Reading a RecX binder, one variant at a time

The target is the regulatory protein RecX, a bacterial protein known for restraining the recombinase RecA. The binder is an 85-residue minibinder. Structures and outcomes here are all computed: a structure prediction model supplies both the poses and the judgement of each interface, and no experiment has checked them.

The target sequence: MDKKLNKSILNKAVQLLAQRDHSSYELTQKITFFFAKKQLSLDEGYHEQLTKLKAEIQNVIEYCINQKWINDEQYIEKYIVMRANKGYGKYKIAMELKQRGLPTDLSQQLLQMSDINWGNLAHAQLIKKLKQIKQKNNDKKQKGIQFLIARGYTHDDIKTAHNLLT

The starting design: MRRAFRFARYVAAIFEDSDPRSARILRDFLREHRSEESSSSSSSSSSSLARALAAILARLLSSKAVKKLSPKKRSILRYFISELE

Structure prediction before any mutation:
């Protein structure tokens, strides 16, 4: 497609991508905010101007995707591994991805397809937490479960972690 | 000078992971001379500054340092170079 790219928008997009990776949604929001405040007037033509701006931004985003400067799937995959390695569970990671503007359906798909054994991860986190608690057994067990809930593990993962304690 | 400072800031961002010491040297240079970003290249102090900046950039952009970049960062660097020209 021989679409004409807005050079100012493209330069801003590549500037942001040079600093760090962005999801397509995050980059779109930053660029829209930046240029809407600079270029649009709040008159009768505002909605037409905004629609045209958003179309120009989308063309730039598509260009960046084609250049492989944006890859939302890879972004989510790397994020999942990083947060799991820090001891966080599926619910926490899914919520964080949503806050970062990643599509919920893609995020859930990639969480489900991951090679991570969430039950074993929850078990490892539970062992570490139980070693820190010097209270009596009943209180210790409840605090361990509460810890795993706070870390965003699913009910099934917590059950698996508990079963693995023997 | 404005274009050169903008390019140099992007170069510093690109090399942050692969050569953080050189990236910091470049960022420190830009911060120290920030007031001269808008100056005309015709002044004698501006010409000396441009040569110093060019020397720092030439060292960073050597083929050895560029080969350490990821394919993505190398592609972005190529884009900025084409925009400078």
């Amino acid at each position: 497609m021989d679409k004409k790219l807005n050079k100012s928008i493209l330069n801003k997009a590549v500037q942001l991508l040079a600093q760090r990776d962005h999801s397509s949604y995050e980059l779109t929001q930053k660029i829209t905010f930046f240029f809407a405040k600079k270029q649009l007037s709040l008159d009768e033509g505002y909605h037409e101007q905004l629609t045209k701006l958003k179309a120009e931004i989308q063309n730039v985003i598509e260009y960046c995707i084609n250049q492989k400067w944006i890859n939302d799937e890879q972004y989510i995959e790397k994020y999942i591994v990083m947060r799991a390695n820090k001891g966080y569970g599926k619910y926490k990671i899914a919520m964080e991805l949503k806050q970062r503007g990643l599509p919920t359906d893609l995020s859930q798909q990639l969480l489900q397809m991951s090679d991570i054994n969430w039950g074993n991860l929850a078990h490892a986190q539970l062992i570490k937490k139980l070693k820190q608690i010097k209270q009596k057994n009943n209180d210790k067990k409840q605090k361990g479960i509460q810890f795993l809930i706070a870390r965003g593990y699913t009910h099934d993962d917590i059950k698996t972690a508990h079963n693995l304690l023997t | 000078m404005r274009r050169a400072f903008r390019f140099a800031r992007y170069v510093a961002a690109i090399f942050e992971d692969s050569d953080p010491r050189s990236a910091r040297i470049l960022r420190d240079f830009l911060r120290e001379h920030r007031s001269e970003e808008s100056s005309s290249s015709s002044s004698s102090s501006s010409s000396s500054l441009a040569r110093a900046l060019a020397a720092i950039l030439a060292r960073l952009l050597s083929s050895k340092a560029v080969k350490k970049l990821s394919p993505k960062k190398r592609s972005i660097l190529r884009y900025f170079i084409s925009e400078l020209e």

The starting binder lays two of its helices, the first and the fifth, against a helix near the start of RecX and a nearby loop. From the first helix, Y10 packs on and hydrogen-bonds to the target's Q15, while A13 rests on Q19. The fifth helix does more. Its I76, Y79 and F80 cover a greasy strip that includes the target's V14, L17 and A18, and I76 and Y79 also touch W69 in the loop. Around that strip, K72 forms a salt bridge with the target's D21, S75 hydrogen-bonds to W69, and E83 pairs with K7. So the interface is a hydrophobic stripe with polar and charged contacts at its edges.

The variant with Y10->N, K72->Q and Y79->W is predicted to be a far stronger binder than the starting design. N10 gives up most of the contact with the target's Q15. Q72 swaps the salt bridge to D21 for a hydrogen bond and keeps its contacts with W69. W79 loses the tyrosine's hydrogen bond to N11 but packs on L10, N11, V14 and W69. The broader aromatic surface of tryptophan may help, though the three mutations can't be separated. All three are carried forward.

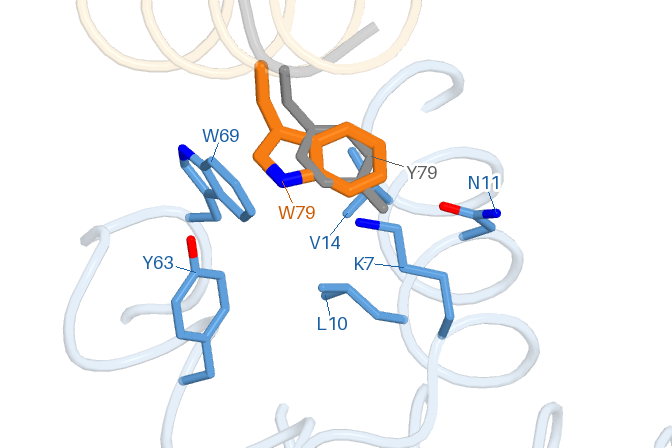
Y79->W in close-up, old side chain gray, new one orange, and target residues blue, including L10, N11, V14 and W69. The close-ups each come from a single predicted structure, whose polar contacts are dashed; a bond that most other predictions lack is treated as absent in the text.

Consider F80->H with E83->R. Relative to the best design so far, predicted affinity is greatly lowered. F80 had been packing on the target's V14, and E83 had been paired with K7. The model no longer places this binder with confidence, so there are no new contacts to read. One likely cost is that R83 would bring a positive charge towards the positive K7.

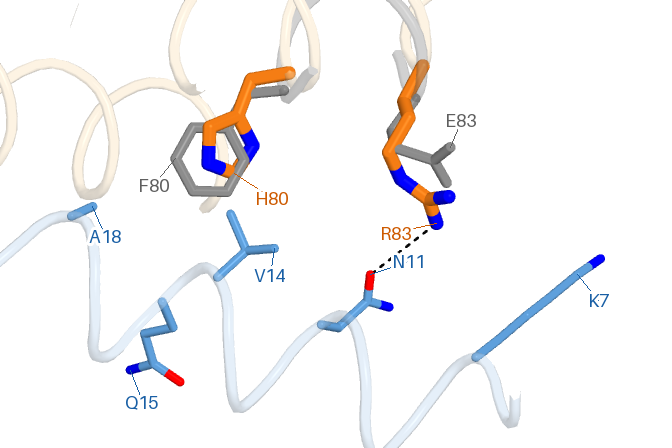
F80->H and E83->R in close-up, with target residues K7, V14 and A18 among those drawn.

Carrying K73->H, S75->N and W79->S, the binder is predicted to form a much weaker interaction than the best design so far. Before the change, K73 hydrogen-bonds to the backbone of the target's A18, S75 to W69, and W79 covers L10, N11, V14 and W69. Afterwards the predicted pose is too uncertain to interpret. Serine is far too small to replace tryptophan's packing, which probably matters here, but the other two mutations may contribute.

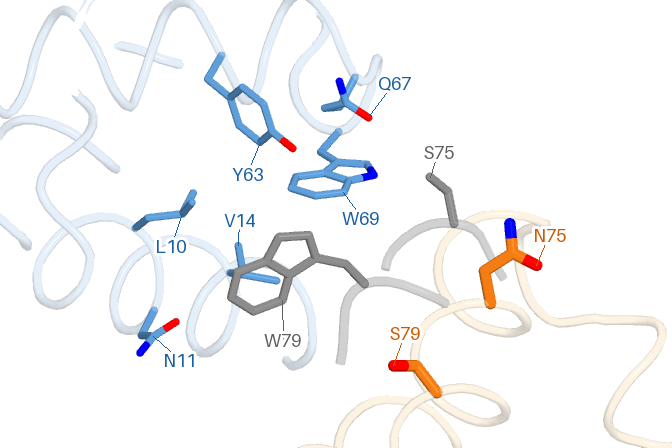
W79->S and S75->N, with the variant laid onto the earlier design's pose, near target residues L10, N11, V14, Q67 and W69.

Now Q72->V, S75->L and E83->D together. Predicted verdict: a large loss. Q72 had hydrogen bonds to the target's D21 and to the backbone of W69, and S75 had one to W69. Neither valine nor leucine has a side chain that can hydrogen-bond, a plausible reason for the drop. E83->D keeps the negative charge opposite K7 on a shorter side chain. With no reliable pose, the blame can't be divided.

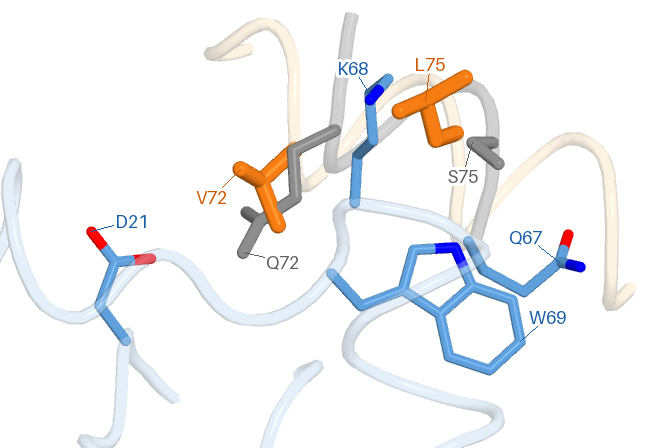
Q72->V and S75->L beside target residues D21, Q67, K68 and W69.

As for Q72->D plus E83->Q, the binder ends up binding far worse, according to the prediction. Aspartate at 72 would put a negative charge near the target's negative D21, where glutamine had offered a neutral hydrogen bond. That repulsion is a reasonable suspect. E83->Q also removes the charge that paired with K7, and the model settles on no trustworthy arrangement that might tell the two apart.

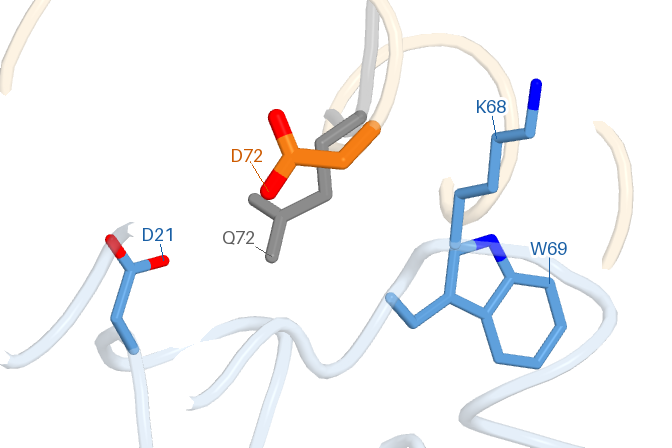
Q72->D beside target residues D21, K68 and W69.

K73->R with I76->L appears beneficial to binding in the prediction, a plain gain over the best design so far. R73 hydrogen-bonds to the backbone of the target's A18 and Q19 and packs on R20 and D21, where K73 reached only the A18 backbone. L76 touches V14, L17, A18 and W69, where I76 touched only L17 and W69. Elsewhere, R6 now packs on N11, I14 on A18, and S70 hydrogen-bonds to D21. There are costs: Q72 loses both its hydrogen bonds, and W79 loses L10. The wider contact of R73 and L76 probably outweighs them. Both mutations are carried forward.

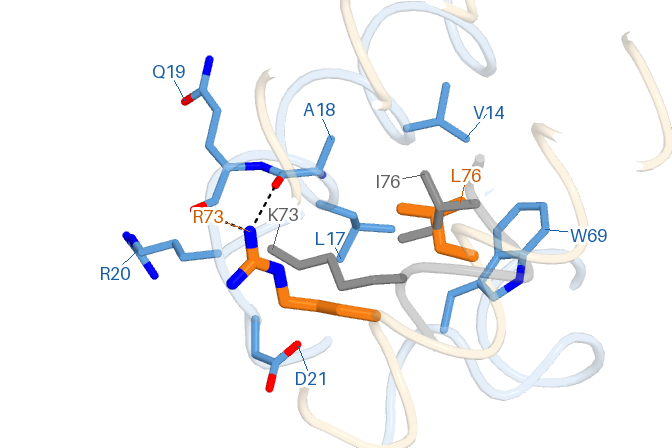
I76->L and K73->R among target residues V14, L17, A18, Q19, R20, D21 and W69.

The variant with R6->S, S70->E and F80->D is predicted to be a much weaker binder than the best design so far. It replaces R6, which packs on the target's N11, S70, which hydrogen-bonds to D21, and F80, which packs on V14. No dependable pose comes back. A charged aspartate is a poor match for greasy V14, which may explain part of the fall.

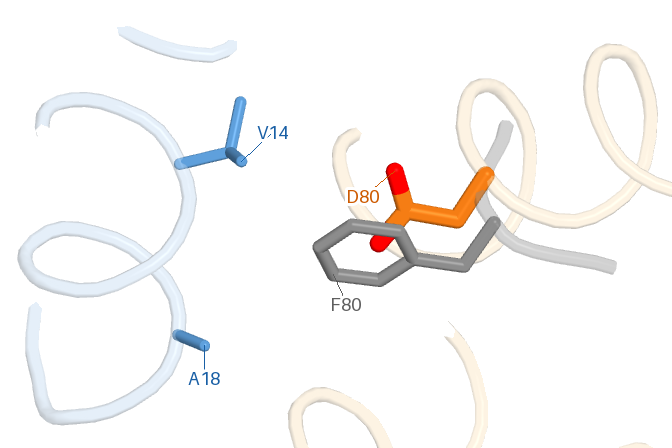
F80->D, with the variant laid onto the earlier design's pose, near target residues V14 and A18.

Consider I14->M and L76->I. Relative to the best design so far, predicted affinity drops sharply. This time the contacts are readable. M14 still packs on the target's A18 but loses the backbone-to-backbone hydrogen bond there. I76 keeps L17 and W69 and loses V14 and A18. F7 picks up V14 and A18, which evidently doesn't compensate. The lost packing at 76 is a likely contributor.

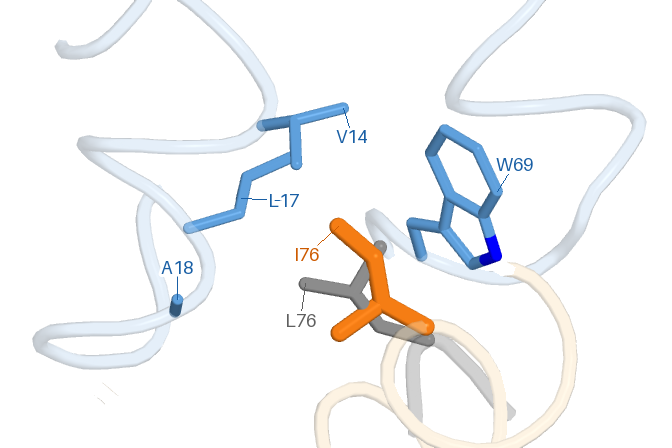
L76->I among target residues V14, L17, A18 and W69.

Carrying R6->D, L76->I and I81->K, the binder is predicted to interact more weakly than the best design so far. D6 loses the packing on the target's N11, and I76 loses A18 while keeping V14, L17 and W69. Position 81 touches nothing steadily before or after. R73 also drops its hydrogen bond to the Q19 backbone. Smaller contact at both 6 and 76 fits the result.

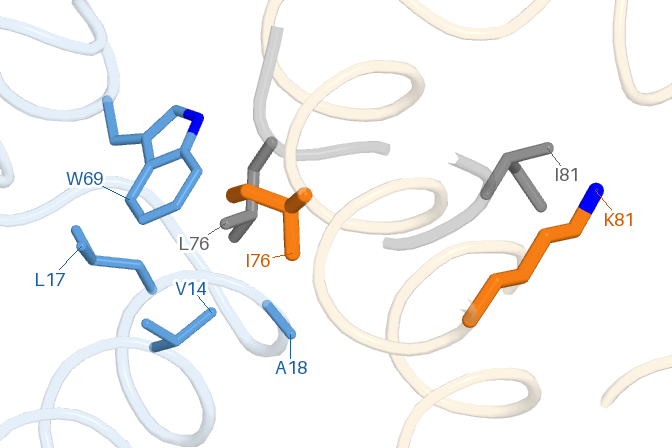
L76->I and I81->K, with target residues V14, L17, A18 and W69 drawn.

Next, R73->I and L76->I. Predicted verdict: a large loss. Isoleucine at 73 can't supply the side-chain hydrogen bonds that arginine makes to the backbone of the target's A18 and Q19, a probable cost. The model offers no confident placement, so the share owed to L76->I stays open.

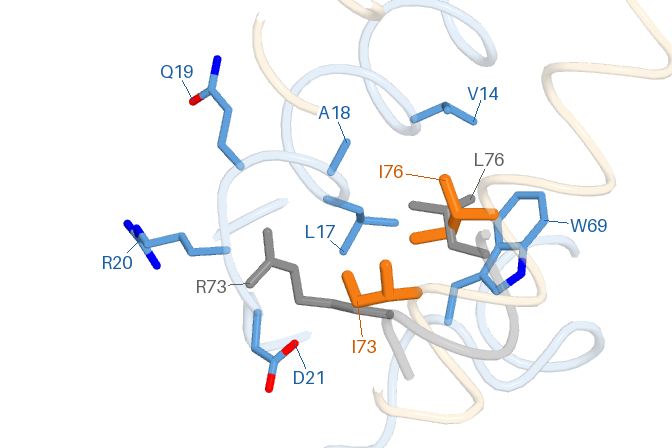
L76->I and R73->I among target residues V14, L17, A18, Q19, R20, D21 and W69.

As for N10->Q with S75->D, the binder is predicted to end up binding worse. Q10 actually packs on the target's Q15, where N10 only grazed its neighbors. But D75 loses the serine's hydrogen bond to the Q67 backbone and makes only glancing contact, while R6 loses N11 and A13 loses A18. The gain at 10 seems too small to cover these losses.

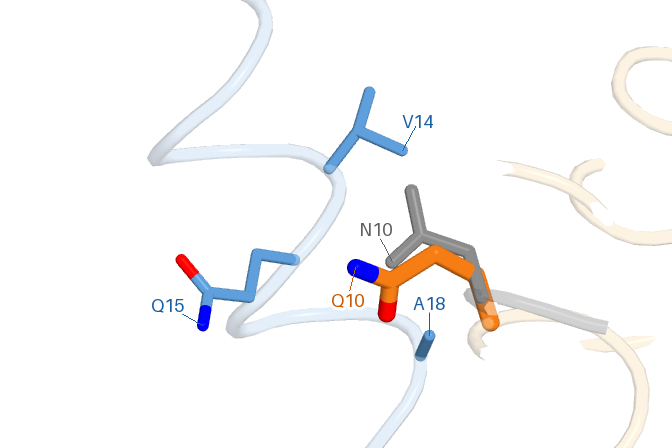
N10->Q near target residues V14, Q15 and A18.

I14->M, E32->R and S75->L together appear inconsequential for binding, with a prediction about level with the best design so far. M14 keeps its packing on the target's A18 without the backbone hydrogen bond. R32 meets nothing, as E32 did. L75 trades the hydrogen bond to Q67 for packing on K68, perhaps a fair exchange. Since I14->M is tolerated here, L76->I looks the likelier culprit in the earlier pairing of those two. None of these mutations is carried forward.

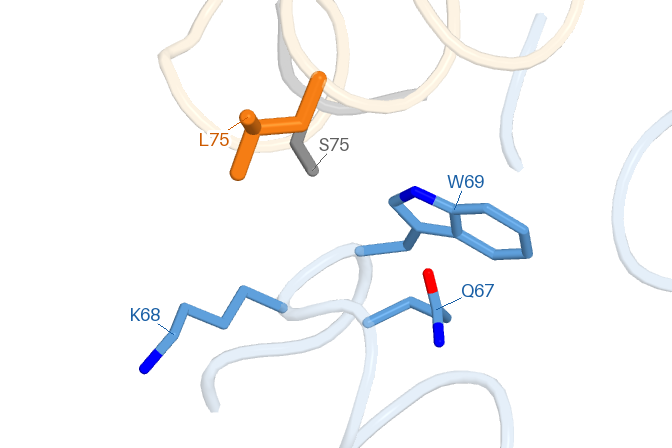
S75->L beside target residues Q67, K68 and W69.

The variant with N10->H, R73->Q and L76->I is predicted to be a far weaker binder than the best design so far. Glutamine is polar but shorter than arginine and uncharged, so it may not replace R73's contacts with the target's A18, Q19, R20 and D21. The binding pose is again unresolved, and the three effects stay tangled.

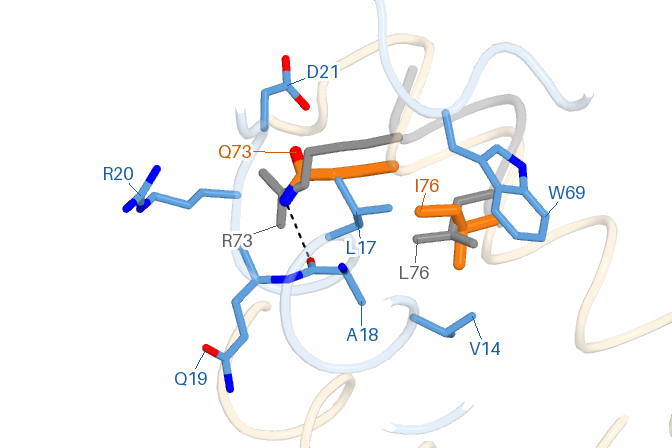
L76->I and R73->Q among target residues V14, L17, A18, Q19, R20, D21 and W69.

Consider R73->E and S75->F. Relative to the best design so far, predicted affinity falls steeply. Glutamate reverses the charge at 73, beside the target's negative D21, which is a likely problem. S75->F also removes the hydrogen bond to the Q67 backbone, and without a firm pose its part can't be judged.

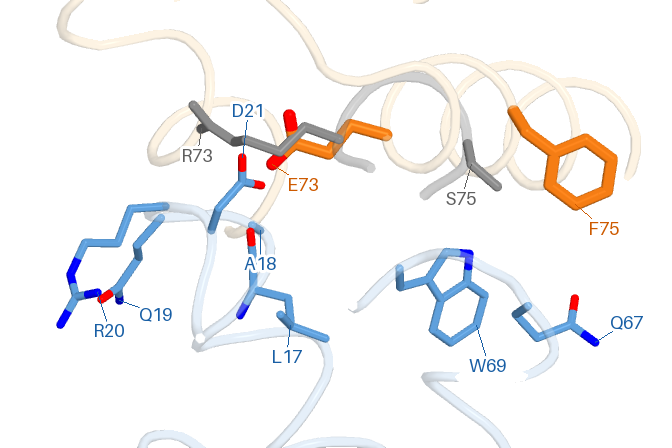
R73->E and S75->F, with the variant laid onto the earlier design's pose, near target residues A18, Q19, R20, D21, Q67 and W69.

Carrying L76->A and F80->M, the binder is predicted to bind much more weakly than the best design so far. Alanine is too small to cover the target's V14, L17, A18 and W69 as leucine does, a probable cause. Methionine at 80 is still hydrophobic, but the model gives no clear view of whether it keeps F80's packing on V14.

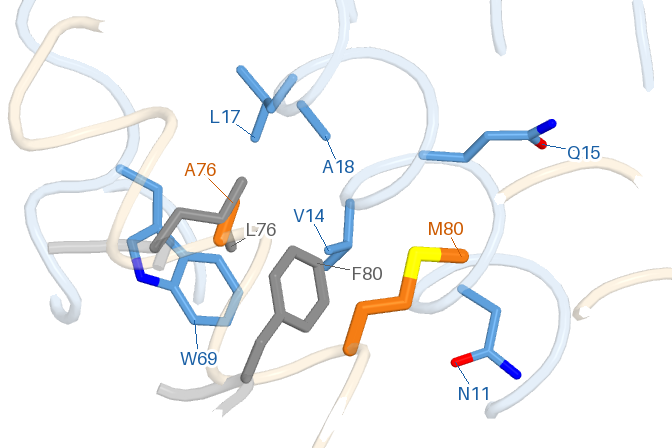
L76->A and F80->M, with target residues V14, L17, A18 and W69 among those drawn.

Last come I14->A, S75->D and L76->V. Predicted verdict: a large loss. Alanine and valine are each smaller than the residue they replace, so the packing on the target's A18 and its neighbors probably thins. S75->D also gives up the serine. No reliable pose survives to rank the three.

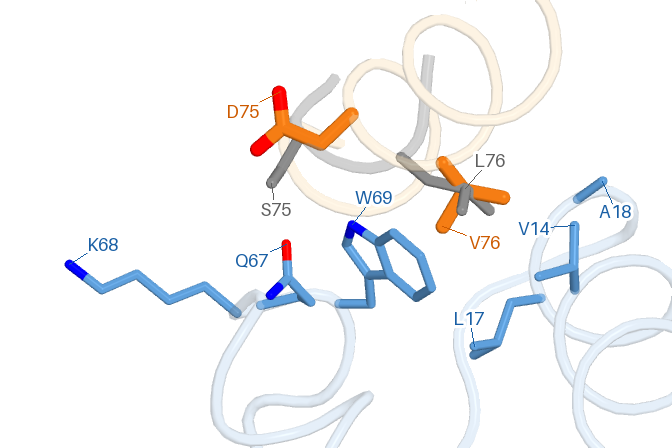
L76->V and S75->D near target residues V14, L17, A18, Q67, K68 and W69.

The best design overall is therefore the one carrying Y10->N, K72->Q, K73->R, I76->L and Y79->W. It is predicted to be far better than the starting design, with a confidently modelled interface.

The best design: MRRAFRFARNVAAIFEDSDPRSARILRDFLREHRSEESSSSSSSSSSSLARALAAILARLLSSKAVKKLSPQRRSLLRWFISELE

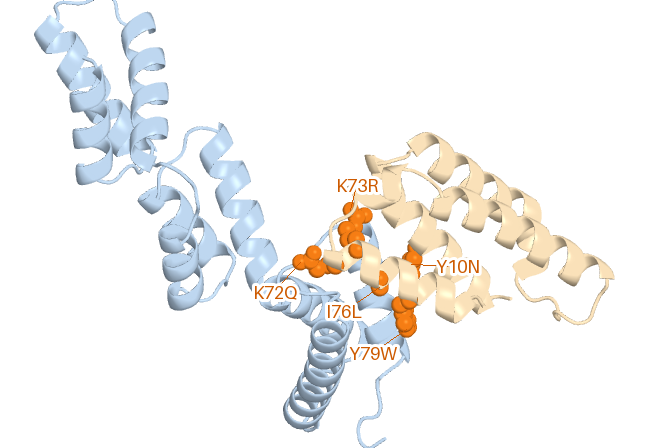
The whole complex, target pale blue and binder pale orange, with the side chains that differ from the start as orange spheres.

What does this face of RecX want from a binder? The predictions favor a hydrophobic stripe on the fifth helix, laid over the target's V14, L17, A18 and W69. Position 76 is its center and favors leucine: every variant with isoleucine, valine or alanine there in place of leucine lost ground, though always alongside other mutations. Position 79 favors a large aromatic, and serine came with a steep loss. Position 80 favors phenylalanine; histidine, aspartate and methionine all appeared only in losing combinations.

Around the stripe, position 73 favors arginine, whose long, charged side chain reaches the backbone of A18 and Q19. Isoleucine, glutamine and glutamate all fell in its place. Position 72 favors glutamine, near D21 and W69, over valine or aspartate. Position 75 suits a small polar serine and may accept leucine, but aspartate went with losses twice. On the first helix, position 14 seems to tolerate methionine, while position 10 is unsettled, because asparagine arrived with two other mutations. E83 is uncertain too: replacing it accompanied losses early on, yet its pairing with K7 isn't among the best design's main contacts.

What to avoid, then, is shrinking the side chains that fill the stripe, putting charge against V14, or adding negative charge near D21.